# Tuning a helical minibinder against a Methylobacterium protein

The target is a putative restriction endonuclease domain-containing protein from Methylobacterium, possibly one domain of it: MRAAETRDPPMSLDGFLAFLAERPAGERWDLADGVPLMNAQPTRRHDWIQTNILESLRQHRRRHGSPWRPSGPSQVPVPGGARTVAPDILAAPDDGRHDLCVTPAPLVVFEVLSPSDTPRRQTSTLAASAAVTSIRCVVLVRQDRRAVTVHRRSPAGGLSPAACTESVDLPEIGVTLTLAAIYDDIPLP

The starting design is a 63-residue minibinder: MKNKEEALKEVDELQDKMENALAELFEKLYEATGSQEVLKIYLKLESARFRFFYKLRFFIKKQ

The predicted pose of the binder on its target:
């Protein structure tokens, strides 16, 4: 992971969004206390799983008229400083602010873990997501095997994990995704 | 200096190893305690470490 060489930290969120607009497509960045941090590039399997999940959520929304929109990666501001997290898939309410370059209050976020994903990235994503109180669930999807864990917000405010066996139940957005759908047509190692 | 690129690469590798080890520790602490304060501490310390390494890289590049 590497900080950007050409900008003086600490960077504001707006400065970070301008910095992102200048990056080549496909680069993945987070903002950590004003310091932009580059993450590893996703694998093709990551993108295929992400597409399966996004497609399932879009079909559900169309079928049921859901009051939330699914999207690919978007910067989610984290309270308490110049920090963002950029989940692979988000489901967020349509609040009419369609021209924003951030998603300030997602309900459910999905992270497709790389086989080479570091413990740092997973822990940072969970810790940052826990600080964003609108997030009711963080869904962690492995690409090295058929395994999904849901970290669900408890009444006490923390996120608690549970492994999923056949389906991912997300009553917070009225969705159930099967592991069969998530991993449809995915060649696993 | 001709070794700048090698020094910066070593800093990157060391930071990656350190960050992964610390994340594993905090994951275990969080699983053991269920405490949201553990995660808040982790984020604060992560930010401080990233600022330190950013300044260290600046120093190396300016040599």
């Amino acid at each position: 992971m590497r900080a950007a060489e050409t900008r003086d930290p600490p960077m504001s969120l707006d400065g970070f969004l301008a910095f992102l607009a200048e990056r080549p497509a496909g680069e993945r960045w987070d903002l950590a206390d004003g310091v932009p941090l580059m993450n590893a590039q996703p694998t093709r399997r990551h993108d295929w799983i992400q597409t399966n999940i996004l497609e399932s959520l879009r079909q559900h929304r169309r079928r049921h008229g859901s009051p939330w929109r699914p999207s690919g990666p978007s910067q989610v501001p984290v309270p308490g400083g110049a920090r963002t997290v950029a989940p692979d898939i988000l489901a967020a309410p349509d609040d009419g602010r369609h021209d924003l370059c951030v998603t300030p209050a997602p309900l459910v976020v999905f992270e497709v873990l790389s086989p080479s994903d570091t413990p740092r990235r997973q822990t940072s994503t969970l810790a940052a997501s826990a600080a964003v109180t609108s997030i009711r669930c963080v869904v962690l999807v492995r690409q090295d095997r058929r395994a999904v864990t849901v970290h669900r917000r408890s009444p006490a405010g923390g996120l608690s994990p549970a492994a999923c066996t056949e389906s991912v139940d997300l009553p917070e957005i009225g969705v159930t995704l099967t592991l069969a759908a998530i991993y449809d047509d995915i060649p696993l190692p | 200096m001709k070794n700048k690129e090698e020094a910066l690469k070593e800093v990157d590798e060391l930071q990656d190893k350190m960050e992964n080890a610390l994340a594993e520790l905090f994951e275990k602490l969080y699983e053991a305690t269920g405490s949201q304060e553990v995660l808040k501490i982790y984020l604060k310390l992560e930010s401080a470490r990233f600022r330190f390494f950013y300044k260290l890289r600046f120093f190396i590049k300016k040599q």

The site on the target centres on a helical stretch from Thr118 to Ala131 and the loop residues Ser116 and Asp117 just before it. Around these lie strand residues, including Ala32, Val35, Leu37, His151 and Gly158 to Pro161, and loops carrying Pro9, Asp33 and Arg83.

All structures and changes in binding described here are computed, and none has been checked by experiment. Every mutation is in the binder, and each mutant is compared with the working design, the best one so far. At first that is the starting design, which cannot be placed on the target with confidence.

## 1. Ser47Gly

The complex with the binder bearing Ser47Gly is predicted to be tighter than with the starting design. The binder now has a defined position, in which Gly47, on its second helix, just grazes the target's Ala32, Asp33 and Arg83. Glycine has no side chain, so the benefit may come from letting the helix approach more closely, although there is no reliable earlier structure for comparison. This mutant becomes the working design.

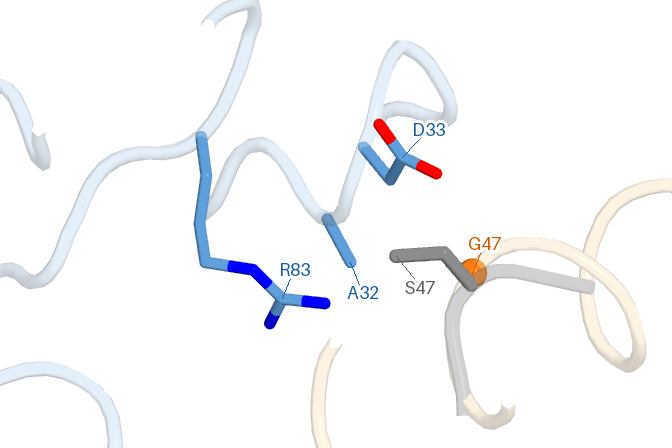
Ser47Gly near the target's Ala32, Asp33 and Arg83, with the old side chain in gray, the new residue in orange and the target's residues in blue. Throughout, dashed lines are the polar contacts of just the one model drawn; the text follows the consensus of the predictions, so the two can differ.

## 2. Gln15Ser and Asn20Asp

For this binder, Gln15Ser with Asn20Asp is predicted to hinder binding. Both lie on the first helix, where Gln15 rests on the target's Met1, while Asn20 touches Pro119 and hydrogen-bonds to the backbone of Arg120. The mutant has no reliable placement. Aspartate cannot donate a hydrogen bond as asparagine does, which could matter, but either mutation may be responsible. Neither is kept.

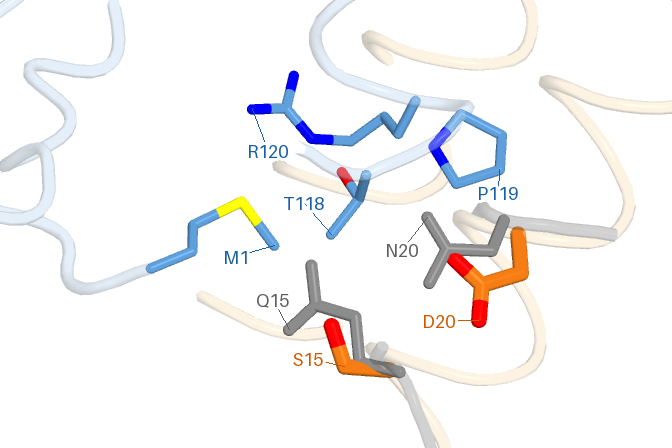
Asn20Asp and Gln15Ser, laid onto the earlier design's pose, with the target's Met1, Thr118, Pro119 and Arg120.

## 3. Ala23Gly and Phe50Ala

Together, Ala23Gly and Phe50Ala seem to help binding in the model. On the first helix, Ala23 lies against the target's Pro119, Arg120 and Thr123, whereas Gly23 makes a backbone hydrogen bond to Thr123. On the second, Phe50 spreads over the target's Met1, Ala32, Val35, Leu37 and Arg120, and Ala50 retains only Val35 and Leu37.

Other contacts rearrange. The binder's Asn20 reaches the target's Ser116 and Asp117, and its Glu27 bonds to Gln122. Its Asn20 and Glu24 ease off the target's Pro119, and its Glu46 loses a salt bridge to Arg120. Less bulk may let the helices settle better, though the credit cannot be divided. Both mutations are carried forward.

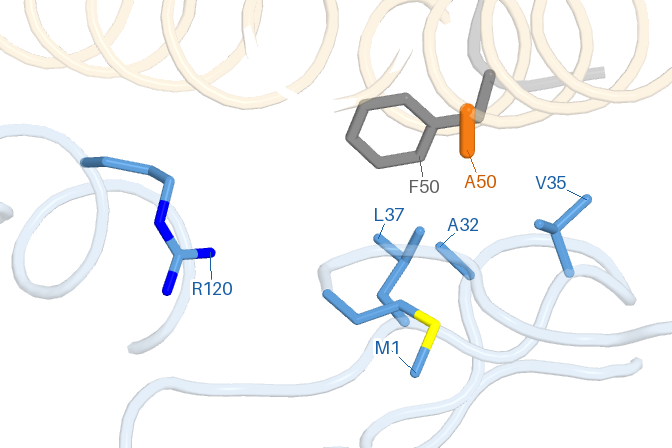
Phe50Ala with the target's Met1, Ala32, Val35, Leu37 and Arg120.

## 4. Tyr30Trp and Tyr42Leu

With Tyr30Trp and Tyr42Leu, the complex is expected to be much looser than with the working design. Tyr30, on the first helix, hydrogen-bonds to the backbone of the target's Leu159, and Tyr42, on the second, covers the target's Thr123 and Ser124. Tryptophan is larger and lacks the hydroxyl, while leucine gives up the flat ring. Either could explain why the model no longer settles on a binding position. Both tyrosines stay.

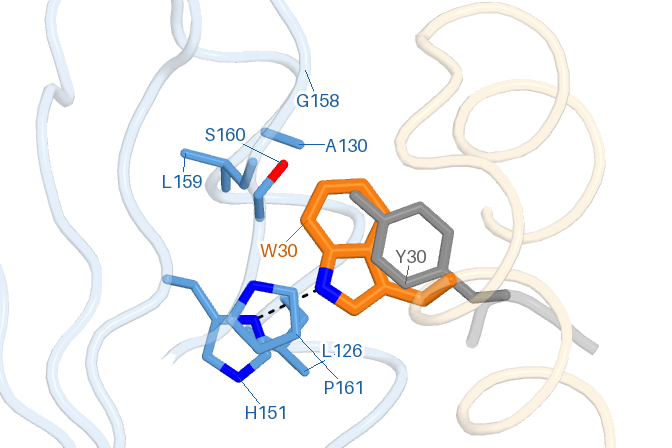
Tyr30Trp among the target's Leu126, Ala130, His151 and Gly158 to Pro161.

## 5. Glu24Leu

Glu24Leu is computed to be about neutral for binding. Glutamate and leucine alike only brush the target's Pro119 from the first helix. A hydrophobic side chain pays off when it is buried, and this one probably has too little surface to lie against. The working design is unchanged.

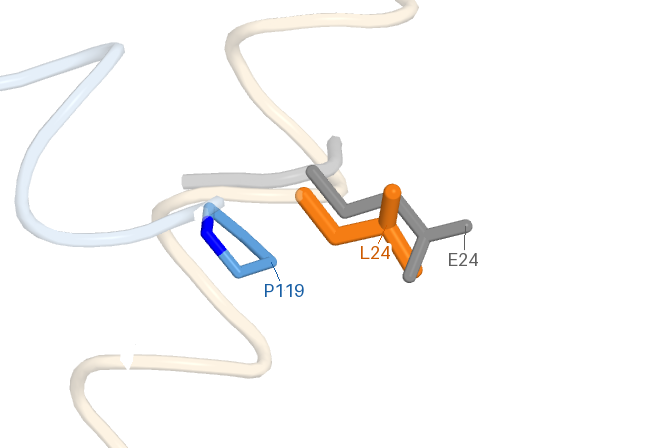
Glu24Leu beside the target's Pro119.

## 6. Asp16Asn

Asp16Asn appears not to matter for predicted binding. Asp16, on the first helix, has no lasting contact with the target, and asparagine only skims the target's Asp117. Removing a negative charge near another can relieve repulsion, but these two may be too far apart to affect each other much. Asp16 stays.

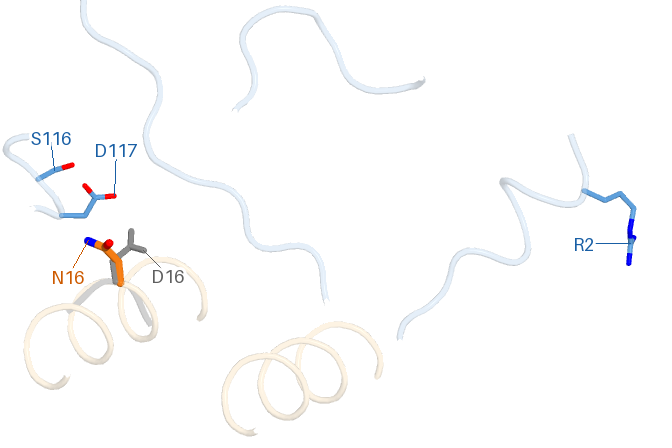
Asp16Asn with the target's Arg2, Ser116 and Asp117.

## 7. Asp16Trp

The modelled complex carrying Asp16Trp is likely no tighter or looser than that of the working design. Where aspartate makes no steady contact, even the large indole ring just reaches the target's Ser116 and Asp117. Both replacements thus suggest that position 16 lies at the fringe of the interface. The mutation is dropped.

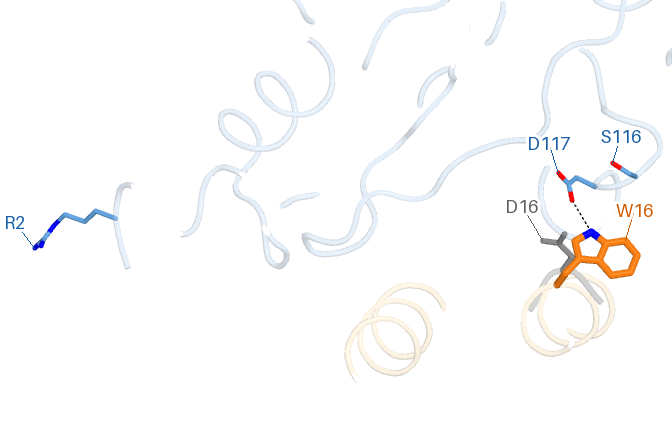
Asp16Trp with the target's Arg2, Ser116 and Asp117.

## 8. Gln15Ser and Asn20Asp

In the current working design, Gln15Ser with Asn20Asp is again predicted to hinder binding. Neither residue at position 15 holds a contact now. Asn20 touches the target's Asp117 and hydrogen-bonds to the backbones of Ser116 and Arg120, and Asp20 trades all this for a salt bridge to Arg120.

The binder shifts. Its Glu19 also pairs with the target's Arg120, and its Glu24 and Tyr30 meet Pro119 and Leu126, but its Glu46 loses hold of the target's Arg83 and Ser124. The new charge pairs apparently do not repay the lost bonds. Asn20Asp is the likelier cause, though it is not tested alone, and the pair is set aside.

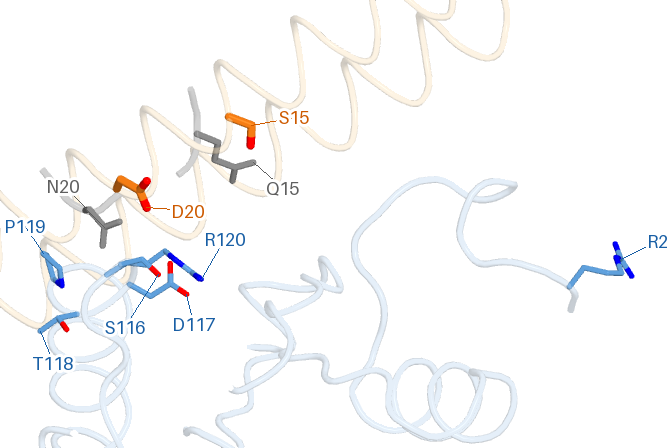
Asn20Asp and Gln15Ser with the target's Arg2 and Ser116 to Arg120.

## 9. Glu46Lys

Glu46Lys seems to hurt binding badly in the prediction. From the second helix, Glu46 forms a salt bridge with the target's Arg83 and a hydrogen bond with Ser124. Lysine would bring a positive charge close to the target's Arg83 and Arg120, and repulsion plausibly explains why no dependable complex emerges. Glu46 is retained.

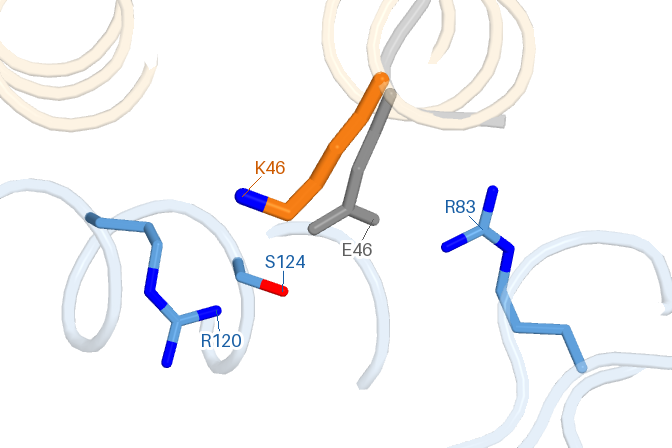
Glu46Lys, laid onto the earlier design's pose, with the target's Arg83, Arg120 and Ser124.

## 10. Glu27Phe

The binder bearing Glu27Phe is predicted to form a tighter complex than the working design. Glu27, on the first helix, offers a hydrogen bond to the target's Gln122, whereas phenylalanine lies across Gln122, Leu126 and His151. The binder's Tyr30 also gains contact with the target's Leu126 and a hydrogen bond to His151, and its Asn20 returns to Pro119. Covering this partly nonpolar patch with a ring is probably worth more than the polar bond it replaces. Phe27 joins the working design.

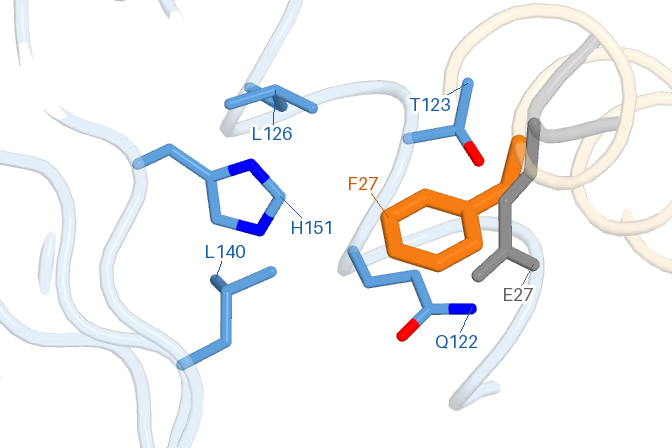
Glu27Phe against the target's Gln122, Thr123, Leu126, Leu140 and His151.

## 11. Gln36Tyr

Gln36Tyr is expected to hinder binding. Gln36, on the second helix, touches the target's Gly158 and hydrogen-bonds to the backbone of Leu159. Tyrosine keeps the touch but loses the bond, and the binder's Tyr30 no longer nestles against the target's Leu126, His151 and Pro161. A flexible amide seems to suit this stretch of backbone, while a rigid ring may unsettle its neighbour. Gln36 stays.

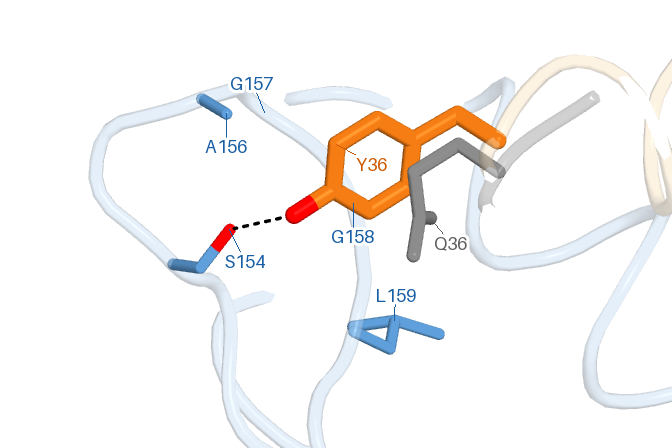
Gln36Tyr with the target's Ser154 and Ala156 to Leu159.

## 12. Glu19Ala

By the computation, Glu19Ala makes little difference to binding. Glu19, on the first helix, leans on the target's Arg120 without a salt bridge, and alanine preserves that contact, suggesting that the charge contributes little. The binder's Tyr42 gains a hydrogen bond to the target's Ser124, and its Glu46 meets Ala32, with no clear net benefit. The mutation is not adopted.

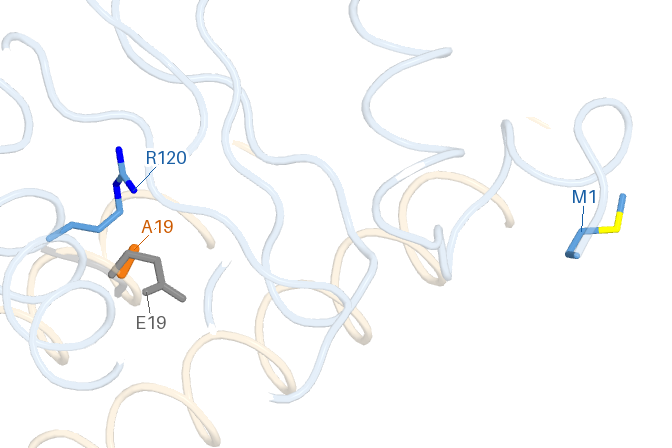
Glu19Ala with the target's Met1 and Arg120.

## 13. Glu19Tyr

With Glu19Tyr, the predicted complex is looser than with the working design. Tyrosine keeps the contact with the target's Arg120 and adds Leu37. The binder's Tyr42 again bonds to the target's Ser124, but its Asn20 slips off Pro119. The ring may nudge the first helix out of place, although the contacts do not clearly account for the result. Glu19 remains.

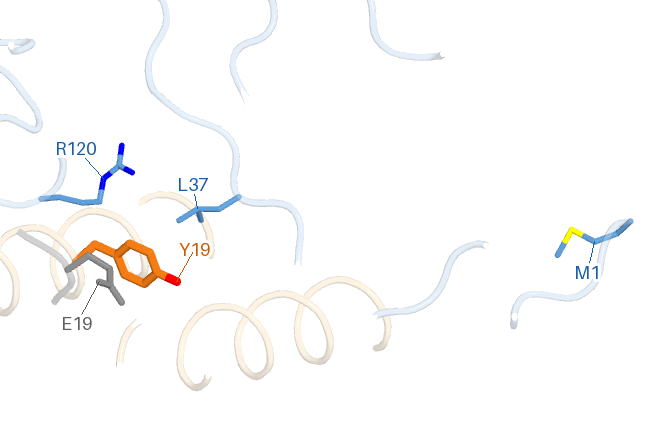
Glu19Tyr with the target's Met1, Leu37 and Arg120.

## 14. Glu19Lys and Tyr30Lys

The combination of Glu19Lys and Tyr30Lys is predicted to hinder binding severely. Lys19 would set a positive charge beside the target's Arg120. Lys30 removes a ring that fits against the target's Leu126, His151 and Pro161 and hydrogen-bonds to His151 and the Leu159 backbone. The mutant cannot be positioned with confidence. Losing Tyr30 looks costly, but repulsion at position 19 could also contribute. Both mutations are discarded.

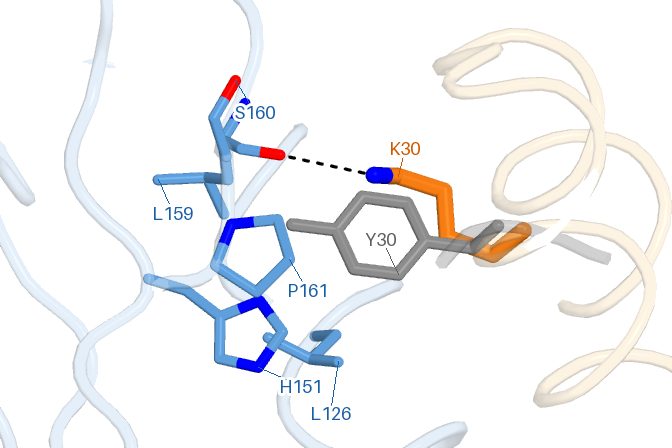
Tyr30Lys with the target's Leu126, His151, Leu159, Ser160 and Pro161.

## 15. Glu19Gly

Glu19Gly seems not to matter for modelled binding. Without a side chain, the contact with the target's Arg120 fades to a graze. Taken with the alanine and tyrosine mutants, this suggests that position 19 supplies little grip but can get in the way when it holds a bulky ring. The working design stands.

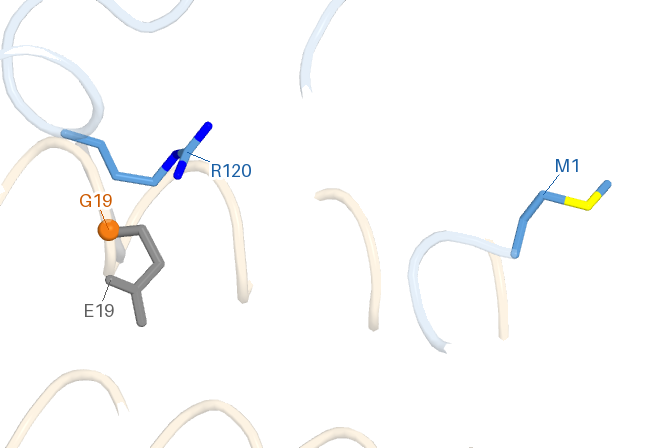
Glu19Gly with the target's Met1 and Arg120.

## 16. Glu46Tyr

The complex with Glu46Tyr is predicted to be about as tight as with the working design. Glutamate's bonds to the target's Arg83 and Ser124 give way to a ring that contacts Ala32, Leu37, Arg120 and Ser124 and hydrogen-bonds to Arg120. The binder's Arg51 also reaches the target's Pro10. Packing apparently makes up for the salt bridge, so a negative charge is not essential here, even though lysine fares badly. With no clear gain, Glu46 stays.

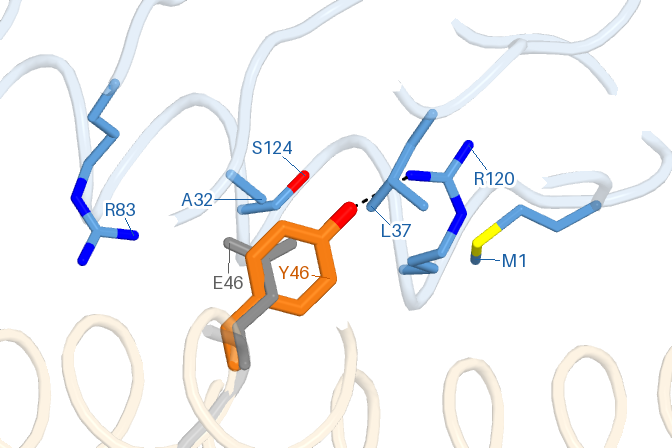
Glu46Tyr with the target's Met1, Ala32, Leu37, Arg83, Arg120 and Ser124.

## The resulting design

The best design overall is mutant 10, which carries Ala23Gly, Glu27Phe, Ser47Gly and Phe50Ala. It is predicted to bind far better than the starting design, and its interface is modelled with confidence.

Its sequence is: MKNKEEALKEVDELQDKMENALGELFFKLYEATGSQEVLKIYLKLEGARARFFYKLRFFIKKQ

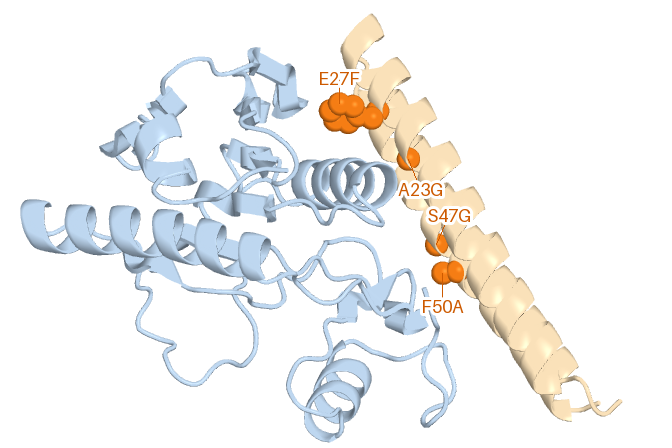
The whole final complex, with the target in pale blue, the binder in pale orange and the side chains that differ from the start as orange spheres.

## What the target wants from a binder

On the binder's first helix, the predictions favor an aromatic pair, Phe27 and Tyr30, over the target's Leu126 and His151. They also favor keeping the amides of Asn20 and Gln36, which bond to the target's backbone at Ser116 and Arg120 and at Leu159, respectively. Small residues are preferred where the helices come close to the target: glycine at 47, and glycine at 23 with alanine at 50, the last two tested only together.

On the second helix, position 46 accepts either glutamate, paired with the target's Arg83, or a well-packed tyrosine. The binder's Leu39, Tyr42 and Leu43 cover the target's helix between Thr123 and Ala128, and Leu43 also makes a backbone hydrogen bond to Arg83. Further along, the binder's Arg51 forms a salt bridge with the target's Asp33, and its Tyr54 rests on Pro9. None of these five is mutated alone, so their importance is inferred mainly from the model.

The predictions argue against lysine at 46 and tyrosine at 19 or 36. They also discourage replacing Asn20, Tyr30 or Tyr42, although that evidence comes from double mutants. Little is predicted to come from the changes tried at the peripheral positions 16 and 24, or from trimming position 19.